Biochemist: The target is uroporphyrinogen-III synthase.

Its sequence: MPGEVAPVRLLLTRPRAQADDWVRRMAALDVPTASLPLIDIAPAADPAGLAQAWSALPATDLAMFVSPNAVEHFFDRCRADGGQDAWPDRTWAATVGPGSARALVERGVPEARIVQPPAEADSLDSEHLWPELCRVAGADWTGRRALLVRGDGGREWLGDRLREAGATVSAVSVYRRACPVLDAPGRRLLREALEAPDRHVWLFSSSEAIGHLDSLEQGTRDPAAPPSDPLPMPADWGRVRALATHERIAARARALGVGHVVLVRPDAAAVAAGFRMLSGSTLESPT

The starting binder: SEELKEMLLDILLESLKIEVETGSEAEAKRKTRESVRRKAAEFGISARQIRGAAEQLYQEYEYDLDGQEVLDFIEEIAKEME

Folding the sequences together gives this model.
């Protein structure tokens, strides 16, 4: 048992729906991983409103999807409700990115009903989408209905253009972010990461994930705090090493007390390089 | 374009450095505005192009960044450039 060296692992904290892609990308770069989702991507808070948006789709002139995630969640909800698969003949589907357009095609939206910025546009965005939409569907939207399909955000610009052109514009949220409920394997992994900080490098991809850790910490330190599952053991955040993909995320991790935070670009190669740097810089270095 | 996305990512990383050095989110945001505007002027990049790059960044990193906050912040900068 002395001399047995457990490998250092990259601890992924991304939502489970996105974890498999990152596990695959890290494995391709010889980075061992473990996945501890600290945010769930959950069904929409208003499932009746989402169901109504689906059932009204044949009477909707345009559905604009802000992201590939918006497409996925919108169509997944229809399938879960036992709804129809066919895209209505008269309804335009609009998006700005090729990933979203591909997602629409994969879900059975006819390419002839998909509007995107022109391929030659110097930027694939809402400002290049609007003229193309006007070209194929007309610029006068009086008496027409448009639906913005989104999660937590996106630009309001296109909705404003549609309203100015006379459309009735509504929006539907197709998912929400939620605090995860850790099962027994997840709580065991969290304990292992806290017990052996020198065997893990955390990847933080969201400030909310760190906020959930902060809540668990508060529950451990103050039993009178609002209900949350406590940490499975006390944390020595000063010994924790982490990569963060954005300055706000890094700042949040430092506020939690994480002792070693490195900012990395949110791409696989940058994450792998950061992981190797922190793994090679073990442990006897001054803090 | 891809180049503009890279520029925005680089500037956001520099914002963290400033925040760590000063302990001030307000100072980091001020310096970030200055950097975006300076680079935009240097390379002839319009407010419209900055907005477009931020929208592409949002789509790629929707869950990974606090993407709406980044999008809103870039919109503020773009309005100041007009």
């Amino acid at each position: 048992m002395p001399g047995e060296v457990a490998p250092v692992r990259l601890l992924l904290t991304r939502p489970r729906a996105q974890a498999d892609d990152w596990v695959r990308r890290m494995a391709a770069l010889d980075v061992p991983t473990a996945s501890l989702p600290l945010i769930d991507i959950a069904p929409a808070a208003d499932p009746a409103g989402l169901a109504q948006a689906w059932s009204a789709l044949p009477a909707t002139d345009l559905a604009m999807f802000v992201s590939p995630n918006a497409v996925e969640h919108f169509f997944d909800r229809c399938r879960a409700d036992g709804g129809q698969d066919a895209w209505p003949d008269r309804t335009w589907a609009a998006t700005v990115g090729p990933g979203s357009a591909r997602a629409l095609v994969e879900r059975g939206v006819p390419e002839a009903r998909i509007v995107q910025p022109p391929a030659e546009a110097d930027s694939l965005d809402s400002e290049h989408l609007w003229p193309e939409l006007c070209r194929v569907a007309g610029a006068d939207w009086t008496g027409r209905r448009a639906l913005l399909v989104r999660g937590d955000g996106g630009r309001e610009w296109l909705g404003d253009r549609l309203r100015e052109a006379g459309a009735t514009v509504s929006a539907v949220s197709v998912y929400r972010r939620a605090c995860p409920v850790l099962d027994a394997p997840g709580r065991r992994l969290l304990r292992e990461a806290l017990e052996a900080p020198d065997r893990h490098v955390w990847l933080f991809s969201s400030s909310e994930a760190i906020g959930h850790l902060d809540s668990l910490e508060q529950g451990t330190r103050d039993p009178a705090a609002p209900p949350s599952d406590p940490l499975p053991m006390p944390a020595d955040w000063g010994r924790v090493r982490a990569l963060a993909t954005h300055e706000r995320i890094a700042a949040r991790a430092r506020a939690l007390g994480v002792g070693h935070v490195v900012l990395v670009r949110p791409d696989a190669a940058a994450v792998a390089a950061g992981f190797r740097m922190l793994s090679g810089s073990t442990l006897e270095s001054p803090t | 374009s891809e180049e503009l996305k890279e520029m925005l990512l680089d500037i956001l990383l520099e914002s963290l450095k400033i925040e760590v050095e000063t302990g001030s989110e307000a100072e980091a945001k001020r310096k970030t505005r200055e950097s975006v505007r300076r680079k935009a002027a240097e390379f002839g990049i319009s407010a419209r192009q900055i907005r477009g790059a931020a929208e592409q960044l949002y789509q790629e990193y929707e869950y990974d960044l606090d993407g709406q906050e980044v999008l809103d912040f870039i919109e503020e900068i773009a309005k100041e450039m007009e």

Structural biologist: Every structure and binding outcome here is computed, not measured.

Biochemist: What would you expect from changing the binder's E to K at position 25, E to Y at 27 and D to S at 64?

Structural biologist: Expect much stronger binding; this becomes the working design. Loop residue 64 trades its salt bridge with target R14 for a hydrogen bond. In helix 2, K25 puts a like charge near target R248 in place of a salt bridge, and position 27 stays off the interface. Helix 1 gains packing on target H246. These contacts don't clearly explain the gain, and no mutation earns individual credit.

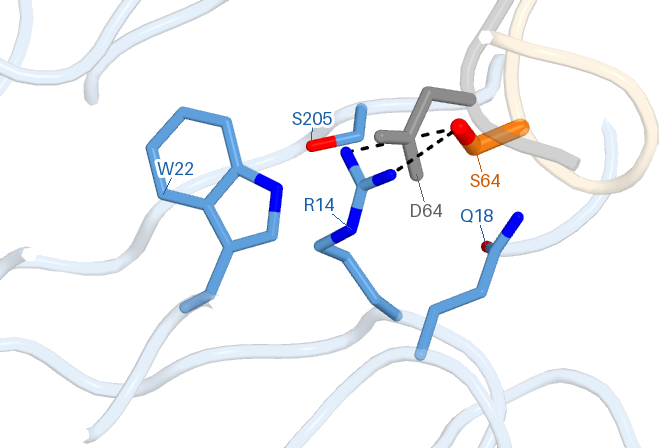
D to S at position 64, old side chain gray and new orange, with target R14, Q18 and S205 in blue. The close-ups each come from a single predicted structure, whose polar contacts are dashed; the text goes by what most predictions agree on, which may be fewer bonds.

Biochemist: D to M at position 10, Y to L at 61, E to R at 75: keep or toss?

Structural biologist: Toss; predicted binding is far worse, with no reliable placement. Binder D10 and E75 normally pair with target R265 and R155, while Y61 hydrogen-bonds to the target's P266 backbone. Removing those polar groups together plausibly costs too much.

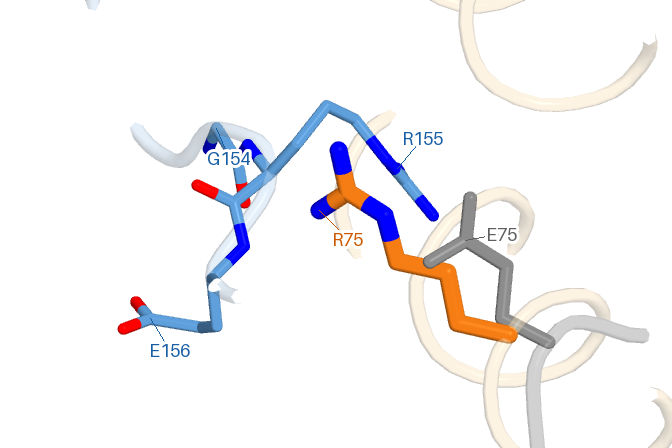
E to R at position 75, overlaid on the earlier pose, with target G154, R155 and E156.

Biochemist: How should D to H at position 66 compare with the working design?

Structural biologist: Expect impaired binding, so D stays. This helix 4 aspartate hydrogen-bonds to target S207, both backbone and side chain. Histidine makes no lasting contact, suggesting the site suits a compact hydrogen-bond acceptor.

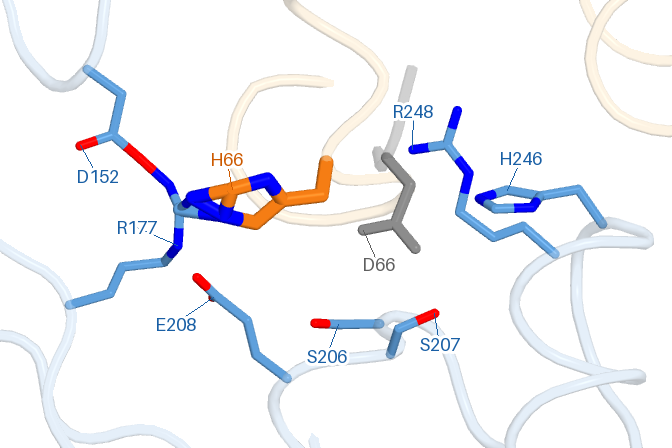
D to H at position 66, with target S206, S207, H246 and R248.

Biochemist: What would you expect from E to D at position 75?

Structural biologist: Much stronger predicted binding, so it carries forward. Either acid in this helix 4 position pairs with target R155, but binder D66 and K79 now add salt bridges to target R248 and D160. The shorter side chain may let the helix settle better.

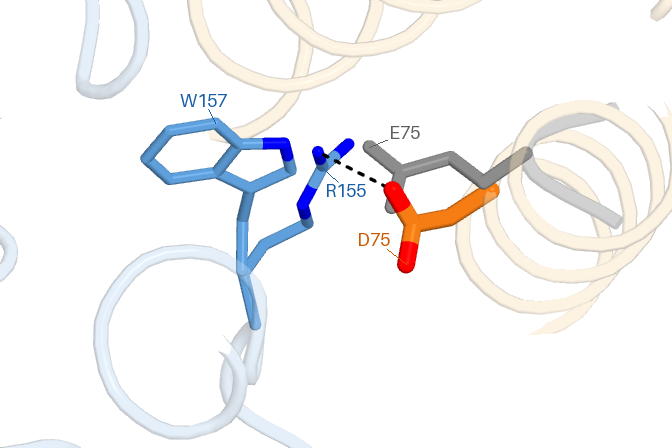
E to D at position 75, with target R155 and W157.

Biochemist: K to R at position 17, A to P at 47, L to K at 65: keep or toss?

Structural biologist: Keep; modelled binding improves. Positions 17 and 65 still rest against target E247 and R177, and 47 stays off the interface. Binder E62 gains a backbone hydrogen bond to target R177, while binder Y63 leaves target Y175. Which mutation helps is unresolved.

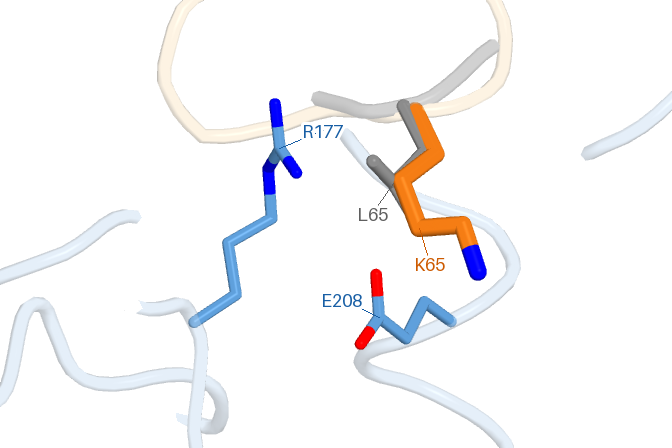
L to K at position 65, with target R177 and E208.

Biochemist: Give me the outlook for V to A at position 20, K to R at 25 and D to N at 66.

Structural biologist: Predicted binding is greatly impaired, with no convincing complex, so the working design stands. Alanine trims a side chain lying against target E247, R248 and A251. Asparagine lacks the charge for the salt bridge to target R248, and position 25 remains positive. Any could contribute.

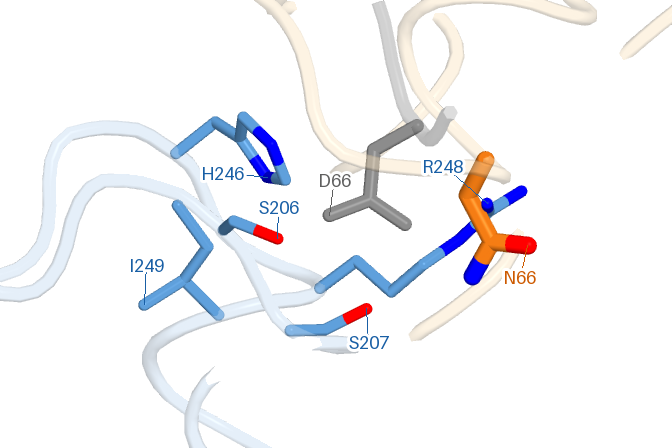
D to N at position 66, overlaid on the earlier pose, with target S207, H246 and R248.

Biochemist: What would you expect from R to V at position 51, Q to V at 56 and D to E at 75?

Structural biologist: Expect roughly unchanged binding; the mutant isn't adopted. V51 still meets target W157 but loses the salt bridge to target D160. V56 only grazes target S123 and L124, as E75 does target R155. The contacts don't explain why these losses are tolerated, and aspartate's advantage at 75 may depend on context.

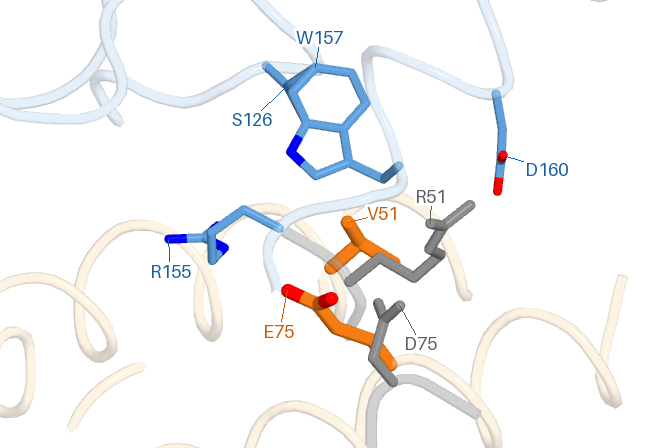
R to V at position 51 and D to E at 75, with target R155, W157 and D160.

Biochemist: Q to E at position 56: keep or toss?

Structural biologist: Either; predicted binding is about the same, so Q stays. In helix 3, both hydrogen-bond to target S123 and the L124 backbone, so the added charge seems unimportant.

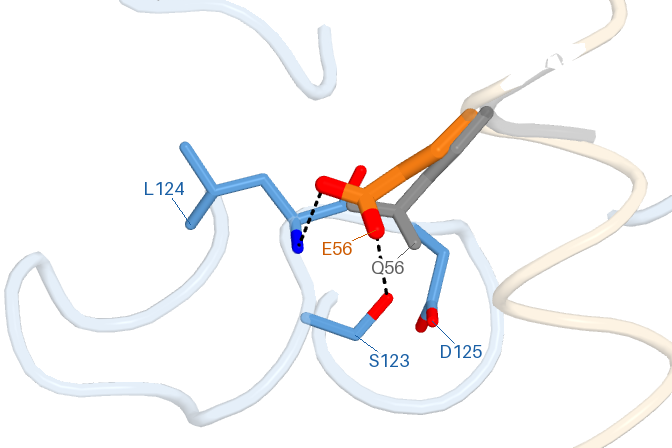
Q to E at position 56, with target S123, L124 and D125.

Biochemist: How should R to K at position 17, Y to F at 58 and S to D at 64 compare?

Structural biologist: Expect comparable binding, leaving the working design unchanged. K17 still lies against target E247, and F58 against target G154 and W157, suggesting the hydroxyl is dispensable. D64 gains a hydrogen bond to target H246 while binder D66 loses its own, perhaps an even trade.

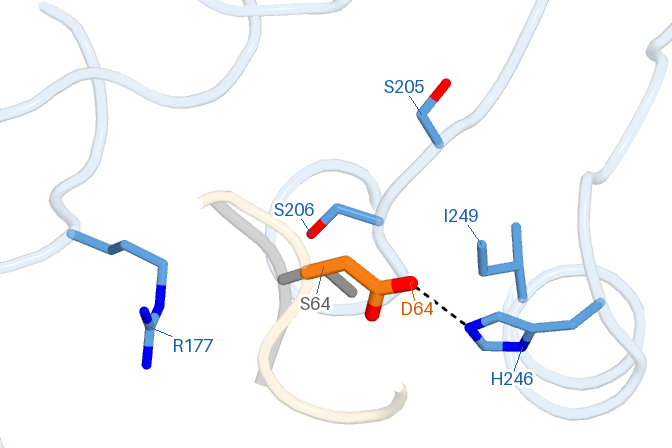
S to D at position 64, with target R177, S205, S206 and H246.

Biochemist: What would you expect from Y to D at position 63?

Structural biologist: Far weaker predicted binding, with no dependable pose, so Y stays. This loop tyrosine nestles against target P15 and Q18. A small, charged aspartate probably cannot replace the ring's packing surface.

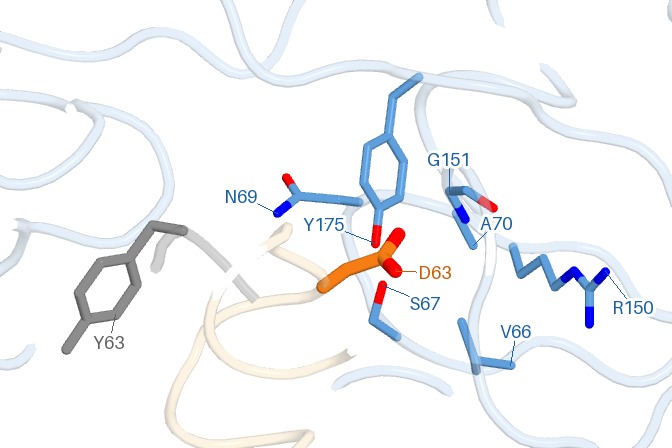
Y to D at position 63, overlaid on the earlier pose, with target S67, N69 and Y175.

Biochemist: Q to R at position 49, Q to D at 68, D to A at 75: keep or toss?

Structural biologist: Toss; computed binding worsens sharply and placement becomes uncertain. Q49 has no regular partner, but Q68 hydrogen-bonds to target R177, which a shorter residue might miss. Alanine also cannot reproduce D75's polar bonds to target R155 and W157.

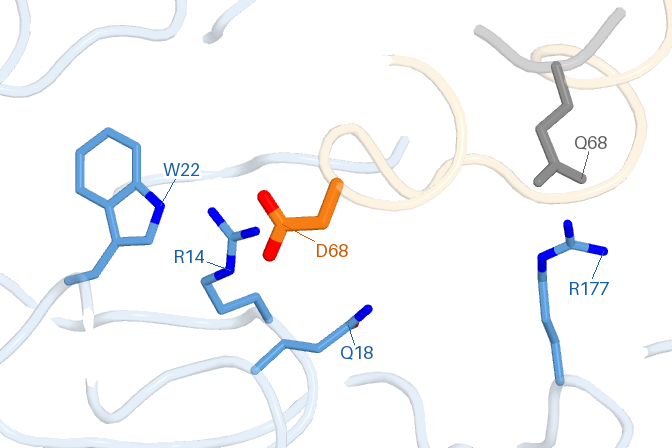
Q to D at position 68, overlaid on the earlier pose, with target R14, Q18 and R177.

Biochemist: Give me the outlook for E to D at position 19, Q to I at 59 and E to V at 62.

Structural biologist: Binding is predicted to be impaired, so none is retained. D19 preserves the salt bridge to target R248, and position 59 only brushes the target either way. Valine removes loop residue 62's hydrogen bonds to target S67, N69 and Y175, a plausible cause, though not isolated.

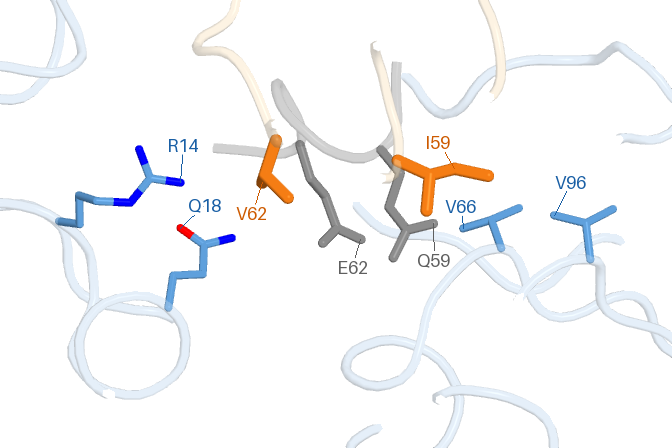
E to V at position 62 and Q to I at 59, with the old binder overlaid on the new pose beside target Q18, V66 and V96.

Biochemist: What would you expect from A to P at position 54, Q to R at 68 and E to P at 69?

Structural biologist: Expect far weaker binding, with no credible complex; the mutant is dropped. Prolines may disrupt helices 3 and 4. Binder E69's salt bridge to target R248 also goes, and R68 could repel target R177, the glutamine's former partner.

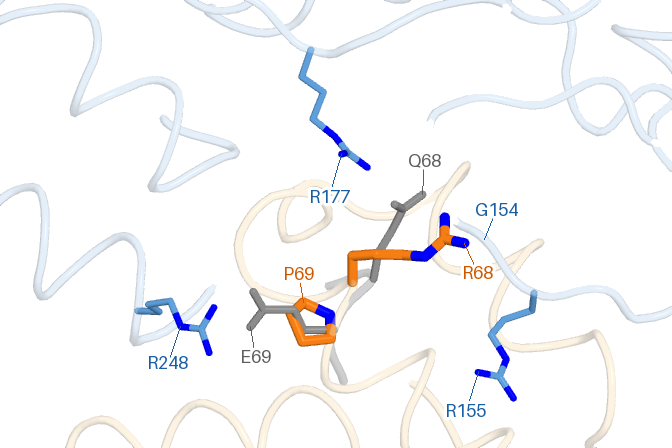
Q to R at position 68 and E to P at 69, overlaid on the earlier pose, with target R155, R177 and R248.

Biochemist: L to E at position 13, E to D at 55, D to L at 75: keep or toss?

Structural biologist: Toss; predicted binding falls steeply, leaving no trustworthy pose. A charge replaces the leucine against target H246, D55 may fall short of hydrogen-bonding to target S126, and L75 cannot form a salt bridge with target R155. Their effects can't be separated.

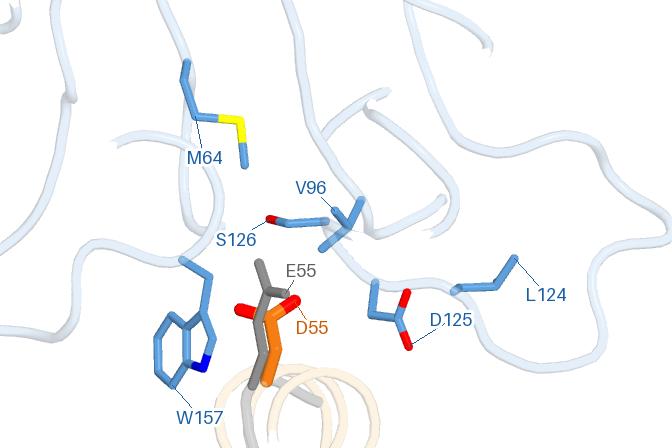
E to D at position 55, overlaid on the earlier pose, with target D125, S126 and W157.

Biochemist: Which design is best overall?

Structural biologist: The one carrying R17, K25, Y27, P47, S64, K65 and D75. Its modelled interface is confident, and it is predicted to bind far better than the start.

Its sequence: SEELKEMLLDILLESLRIEVETGSKAYAKRKTRESVRRKAAEFGISPRQIRGAAEQLYQEYEYSKDGQEVLDFIDEIAKEME

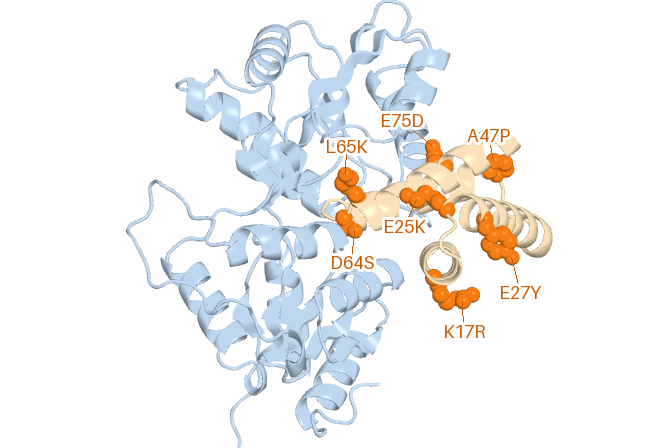
The final complex, target pale blue and binder pale orange, with side chains that differ from the start as orange spheres.

Biochemist: What does this target want from a binder?

Structural biologist: The predictions favor acids facing its arginines, supported by packing. Single mutations give the clearest evidence: aspartate at 75 for target R155, aspartate at 66 for target S207 and R248, and tyrosine at 63 against target P15 and Q18.

Combined mutations suggest, less firmly, keeping binder E55, E62 and Q68 for hydrogen bonds, D10 and E69 for salt bridges, and L13 and V20 for hydrophobic packing. Positions 17, 56 and 58 appear to accept similar side chains. The predictions disfavor stripping those interface acids, swapping the ring at 63 for a small charge, or putting prolines within helices 3 and 4.